# Mutational trials of a minibinder against small nuclear ribonucleoprotein G

The target was small nuclear ribonucleoprotein G.

Target sequence: MSKAHPPELKKFMDKKLSLKLNGGRHVQGILRGFDPFMNLVIDECVEMNNIGMVVIGGDSIIMLEALERV

Starting binder sequence: SPPSVVREFGPEDVRNVDDLRRAVRERLLPRLSPEDRRRADRLLEMLAERLGDERFDEDPITVEVSGDAVRVRRVQ

This is the structural model for those sequences.
């Protein structure tokens, strides 16, 4: 799934997402918020058995994919 | 991707979101370029607003900051 535009992000709210980021990082978690610049707040972000909350800058997102039906 | 700064804070250092704001701004942001500081500060406020009343006073946290992300994870 290609990078989503801001209006489409509303339908991804509270859905589990998979994000591919610059630098080879991969993030999965639940979309809790966004702004017009596609800065995203991701909750329940699991990385190496740690769970946390992150904000990802829109410029770093290569690919965004929903892991459940939207 | 921009360079990141990572640090662990114990519960005696960061107990709540206001402590987190202060710790990031005083200990992590100065290690970034001026442009990355401004970007990271904006992302920090987005994260802090979502964390709200969150408490960190039982377990250490790991915080990673760059111009492109702010990440807070509890250490288990």
């Amino acid at each position: 799934m290609s990078k989503a535009h801001p209006p489409e992000l509303k339908k991804f709210m509270d859905k589990k997402l998979s994000l591919k980021l610059n630098g080879g990082r991969h993030v999965q978690g639940i979309l809790r918020g966004f702004d017009p610049f596609m800065n995203l707040v991701i909750d329940e972000c699991v990385e190496m058995n740690n769970i946390g909350m992150v904000v990802i800058g829109g410029d770093s997102i290569i690919m965004l994919e929903a892991l459940e039906r939207v | 991707s921009p360079p990141s700064v990572v640090r662990e804070f114990g519960p005696e250092d960061v107990r709540n979101v206001d402590d987190l704001r202060r710790a990031v701004r005083e200990r992590l942001l100065p290690r970034l370029s001026p442009e990355d500081r401004r970007r990271a500060d904006r992302l920090l406020e987005m994260l802090a607003e979502r964390l709200g009343d969150e408490r960190f006073d039982e377990d250490p946290i790991t915080v990673e900051v760059s111009g492109d992300a702010v990440r807070v994870r509890r250490v288990q």

All structures and effects on binding were computed from a model's assessment of the interface, and none was measured.

## Trial 1: E64W

Binder E64, in strand 2, formed a salt bridge with target R25. With E64W, the complex was predicted to be less stable than with the starting design, which remained the incumbent. The variant could not be placed reliably, possibly because tryptophan cannot replace the charge pairing.

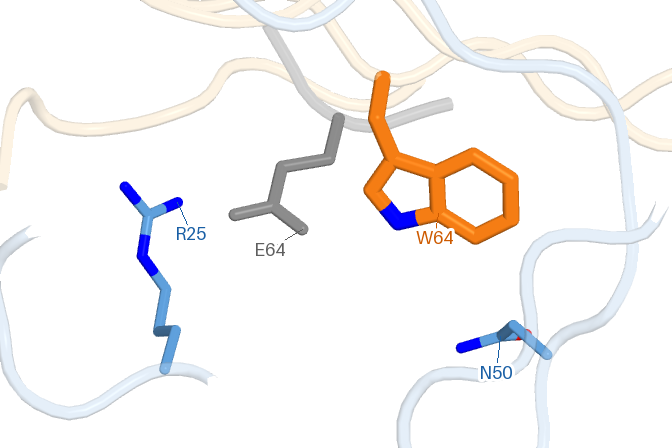
E64W near target R25 and N50, with the old side chain gray, the new one orange and target residues blue. Each close-up shows one of several predicted models, with close polar atoms joined by dashes; only those that persist from model to model count as bonds in the text.

## Trial 2: V70Y

Binder V70, in strand 3, shared a backbone hydrogen bond with target V55. V70Y produced much weaker predicted binding. No dependable binding mode emerged; the bulky ring may have disrupted strand pairing or the binder's fold.

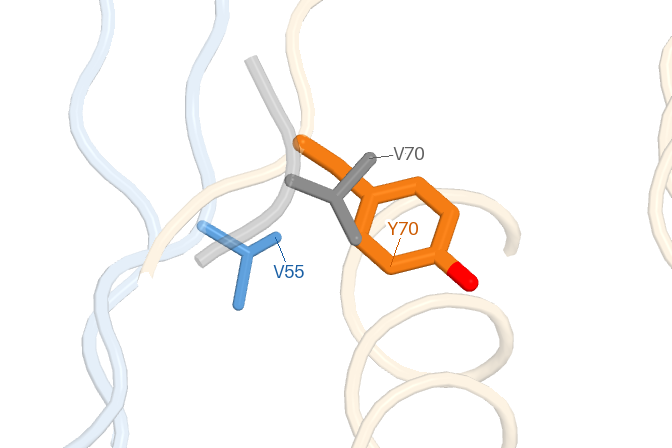
V70Y beside target V55.

## Trial 3: L47Q

Binder L47, in helix 2, rested against target M53, V54 and V55. The L47Q variant was predicted to bind far more weakly than the incumbent. Its placement was uncertain, and a polar amide probably suited this hydrophobic patch poorly.

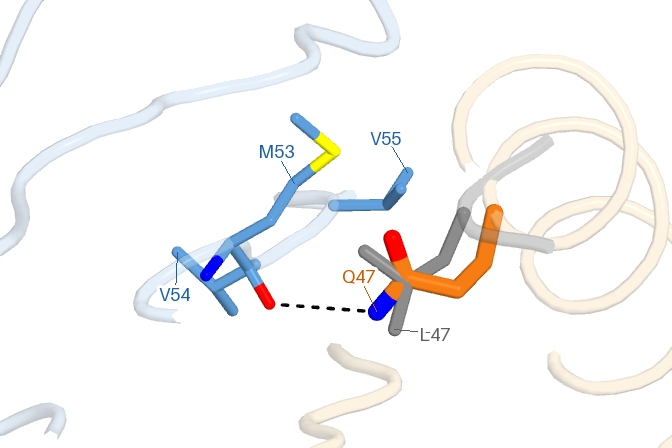
L47Q with target M53, V54 and V55.

## Trial 4: L47F+D68E

Binder L47 covered target M53, V54 and V55, while binder loop residue D68 touched target S60 and shared a backbone hydrogen bond with G57. With L47F+D68E, the modelled complex was less stable. No reliable arrangement was found, and neither larger side chain could be blamed alone.

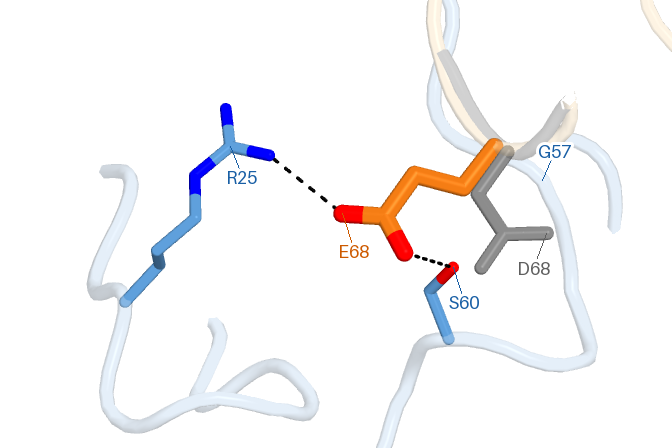
D68E with target R25, G57 and S60.

## Trial 5: A48V+R50H

In binder helix 2, A48 had no steady target contact, and R50 lay against target V41 and M53. A48V+R50H produced tighter predicted binding and became the incumbent. V48 also lacked steady contact, while H50 met target R32, G33 and V41. A mostly neutral ring may suit the vicinity of R32 better than arginine, although neither mutation was tested alone.

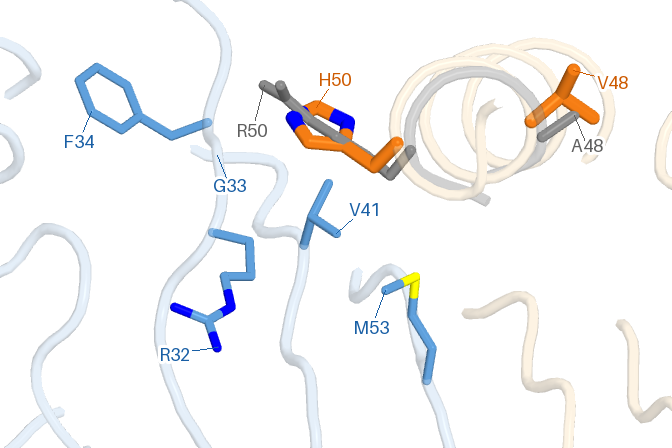
A48V+R50H with target R32, G33, F34, V41 and M53.

## Trial 6: M46R

Binder M46, in helix 2, nestled among target F34, D35, N39, V41 and V55. Predicted binding of the M46R variant was far weaker than the incumbent's. R46 retained only D35, and binder R42 lost its salt bridge to that residue, although binder D68 gained a hydrogen bond to target S60. The partly hydrophobic site probably accommodated a charge poorly.

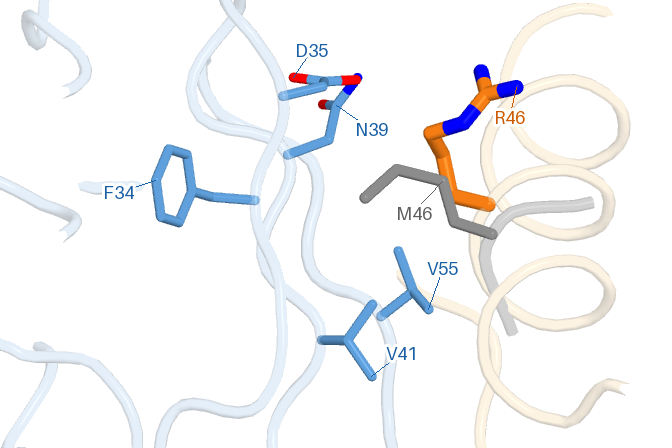
M46R with target F34, D35, N39, V41 and V55.

## Trial 7: A69R+V72I

In binder strand 3, A69 grazed target V54 and V55, and V72 paired with the backbone of target M53. With A69R+V72I, the complex was predicted to be about as stable as before, and the incumbent stayed. I72 kept the pairing and added packing against M53; R69 contacted V54 but approached target R25. Repulsion may have offset the extra packing.

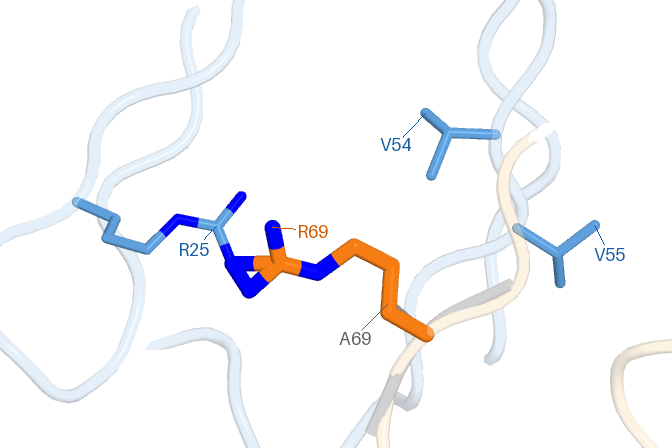
A69R with target R25, V54 and V55.

## Trial 8: L47I+R71I

Binder L47 contacted target M53 and V55; binder R71, in strand 3, touched target V54 and formed a salt bridge with E47, close to positively charged R25. L47I+R71I produced much weaker predicted binding. I47 reached target M53, V54 and V55, while I71 kept only V54. The β-branched side chains may have fitted poorly, but their effects were not separated.

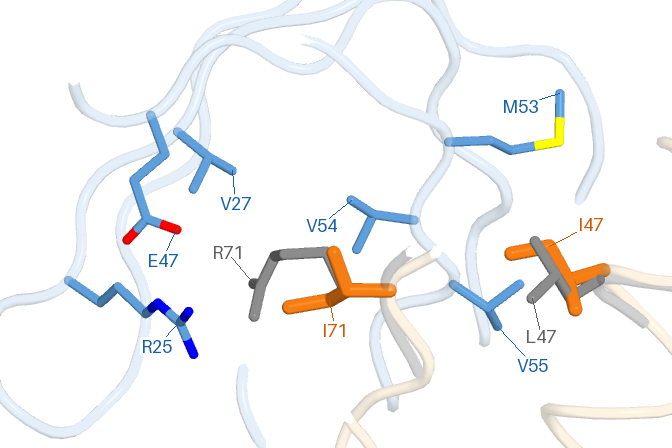
L47I+R71I with target R25, V27, E47, M53, V54 and V55.

## Trial 9: D68P

Binder D68 bonded to the backbone of target G57 and touched S60. The D68P variant was expected to bind far more weakly than the incumbent. P68 kept both contacts, but binder R42 lost its salt bridge with target D35, and binder H50 lost target R32. A stiffer loop may have shifted helix 2.

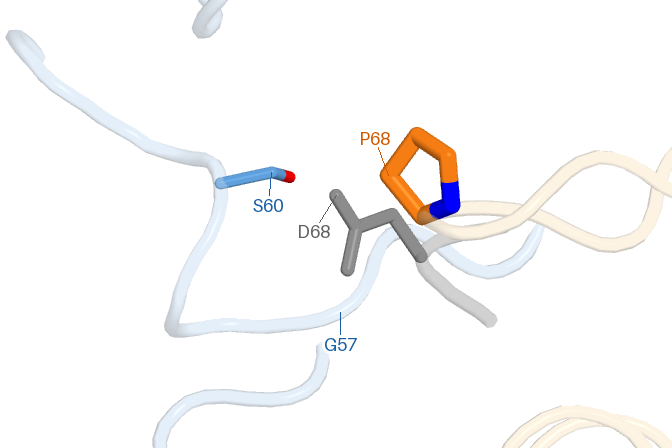
D68P with target G57 and S60.

## Trial 10: T62E

Binder T62, in strand 2, made no persistent target contact. With T62E, the modelled complex was more stable, and the mutation was carried forward. E62 made no persistent contact either, so the contacts did not explain the gain.

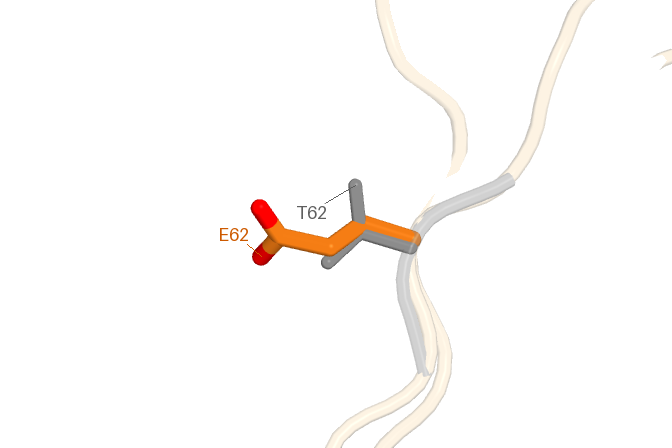
T62E, with no target residue near enough to draw.

## Trial 11: R71G

Binder R71 still touched target V54 and paired with E47 near R25. R71G produced much tighter predicted binding and joined the incumbent. G71 only brushed target M53 and V54, while binder H50 gained contact with M53. Removing a long side chain may have relieved crowding or repulsion, outweighing the lost salt bridge and new like-charge approaches (binder E64 to target E47, binder R73 to target R25).

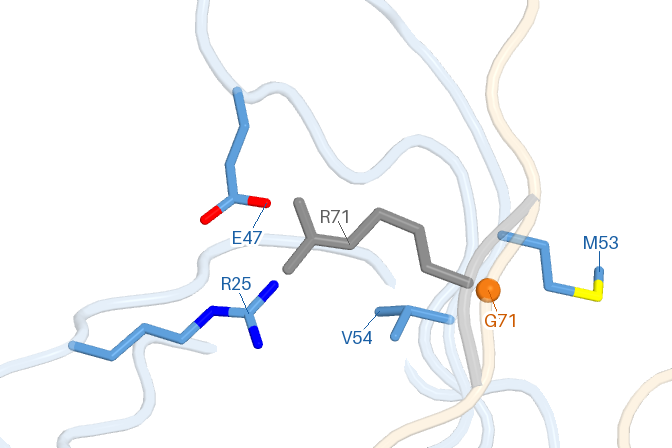
R71G with target R25, E47, M53 and V54.

## Trial 12: R42W

Binder R42, in helix 2, now only skimmed target F37 and N39. Predicted binding of the R42W variant was on par with that of the incumbent, which was retained. W42 hydrogen-bonded to target D35, and binder R39 gained a salt bridge with target D59, apparently without net benefit.

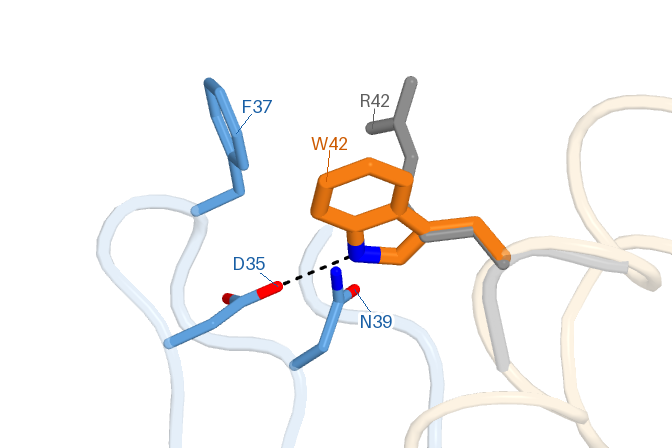
R42W with target D35, F37 and N39.

## Trial 13: M46R+E64I

Binder M46 occupied the site around target F34, V41 and V55, and binder E64 paired with target R25 near E47. With M46R+E64I, the complex was predicted to be far less stable. R46 kept only V55, and I64 had no steady contact. Trial 6 suggested that M46R could have been enough to cause the loss.

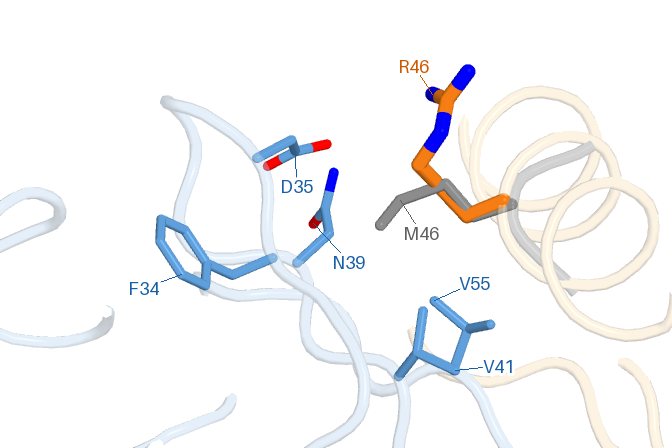
M46R amid target F34, D35, N39, V41 and V55.

## Trial 14: V75N

Binder loop residue V75 lightly contacted target N50. V75N left predicted binding essentially unaltered and was not kept. N75 hydrogen-bonded to N50, perhaps merely replacing bonds to water.

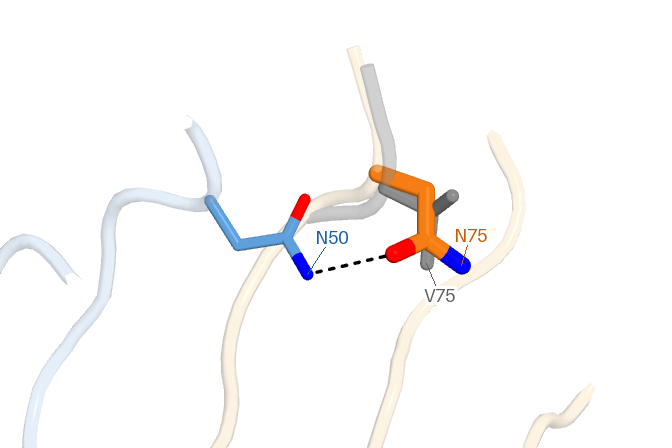
V75N beside target N50.

## Trial 15: A69P+V72I

Binder A69 grazed target R25, V54, V55 and I56, and binder V72 paired with target M53. The A69P+V72I variant had far weaker predicted binding than the incumbent. I72 stayed paired, but target G57 lost its backbone bond to binder D68 and its contact with binder L43. Since V72I had been tolerated alongside A69R, distortion of the strand by proline was the likelier cause.

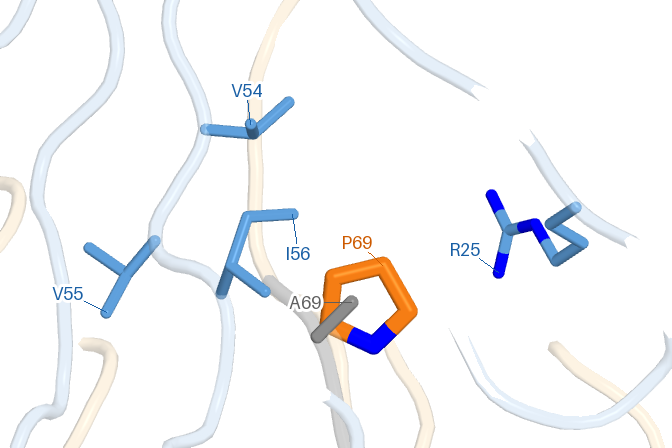
A69P with target R25, V54, V55 and I56.

## Trial 16: R73Q

Binder R73, in strand 3, formed a salt bridge with target E47, lay along N50, I51 and G52, and approached R25. With R73Q, the modelled complex was about equally stable, and the incumbent stood. Q73 touched only N50; relief of repulsion from R25 may have balanced the lost contacts.

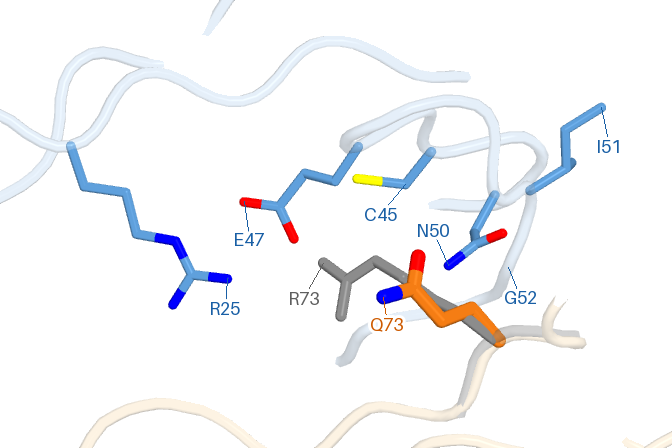
R73Q with target R25, C45, E47, N50, I51 and G52.

## Trial 17: L51R+E62N

Binder L51, in helix 2, leaned on target M53, and binder E62 now brushed target N50. L51R+E62N produced much weaker predicted binding. The variant could not be positioned with confidence. A charge beside hydrophobic M53, loss of the favorable glutamate, or both may have been responsible.

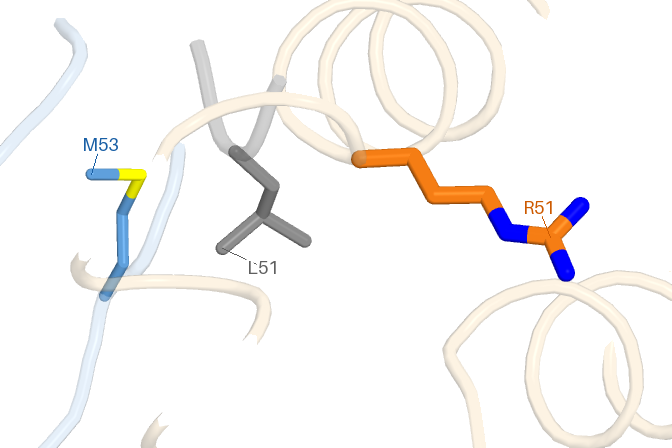
L51R near target M53, with the variant superimposed on the earlier design's pose.

## Trial 18: G71F+V72H

Binder G71 scarcely contacted target M53 and V54, and binder V72 paired with the M53 backbone. Predicted binding of the G71F+V72H variant was far weaker than the incumbent's. F71 met target R25, I51 and V54, and H72 touched and hydrogen-bonded to M53, but binder R73 lost target E47. Renewed bulk at 71 or polarity at 72 may have disturbed the strand.

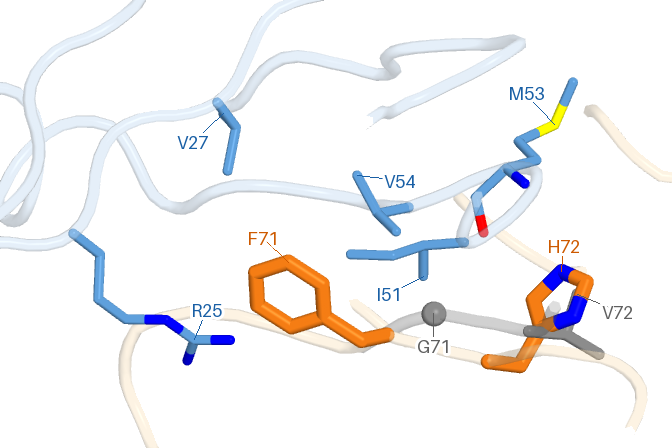
G71F+V72H with target R25, V27, I51, M53 and V54.

## Final design and target preferences

The best design carried A48V+R50H+T62E+R71G. Its interface was modelled with confidence, and its predicted binding was far stronger than that of the starting design.

Final binder sequence: SPPSVVREFGPEDVRNVDDLRRAVRERLLPRLSPEDRRRADRLLEMLVEHLGDERFDEDPIEVEVSGDAVGVRRVQ

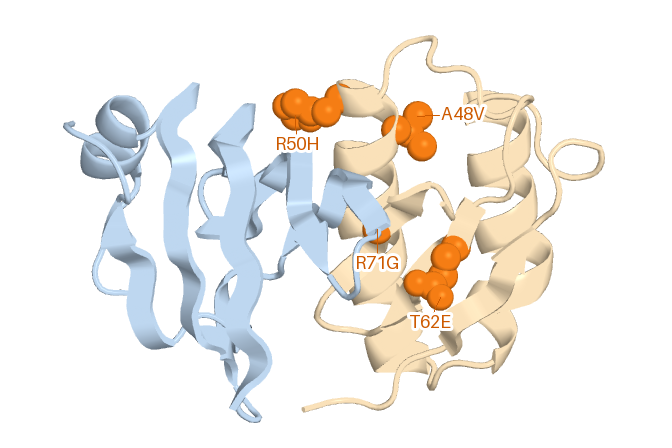
The final complex, with the target pale blue, the binder pale orange and side chains that differ from the start as orange spheres.

The predictions favored a binder that extended the target's β-sheet, with backbone hydrogen bonds from binder D68, V70, V72 and R74 to target G57, V55, M53 and I51, respectively. Alongside, the nonpolar side chains of binder L43, M46, L47 and L51 covered the surface around target V41, M53 and V55. Binder H50, introduced together with V48, reached target R32, and binder E64 supplied a negative partner for target R25.

On the binder, the predictions favored glycine at 71, modest aliphatic residues at 70 and 72, and, for unclear reasons, glutamate at 62. Positions 42, 73 and 75 tolerated the replacements tried. The changes to avoid were arginine at 46, glutamine at 47, large aromatics at 64 or 70, and proline at 68 and probably 69.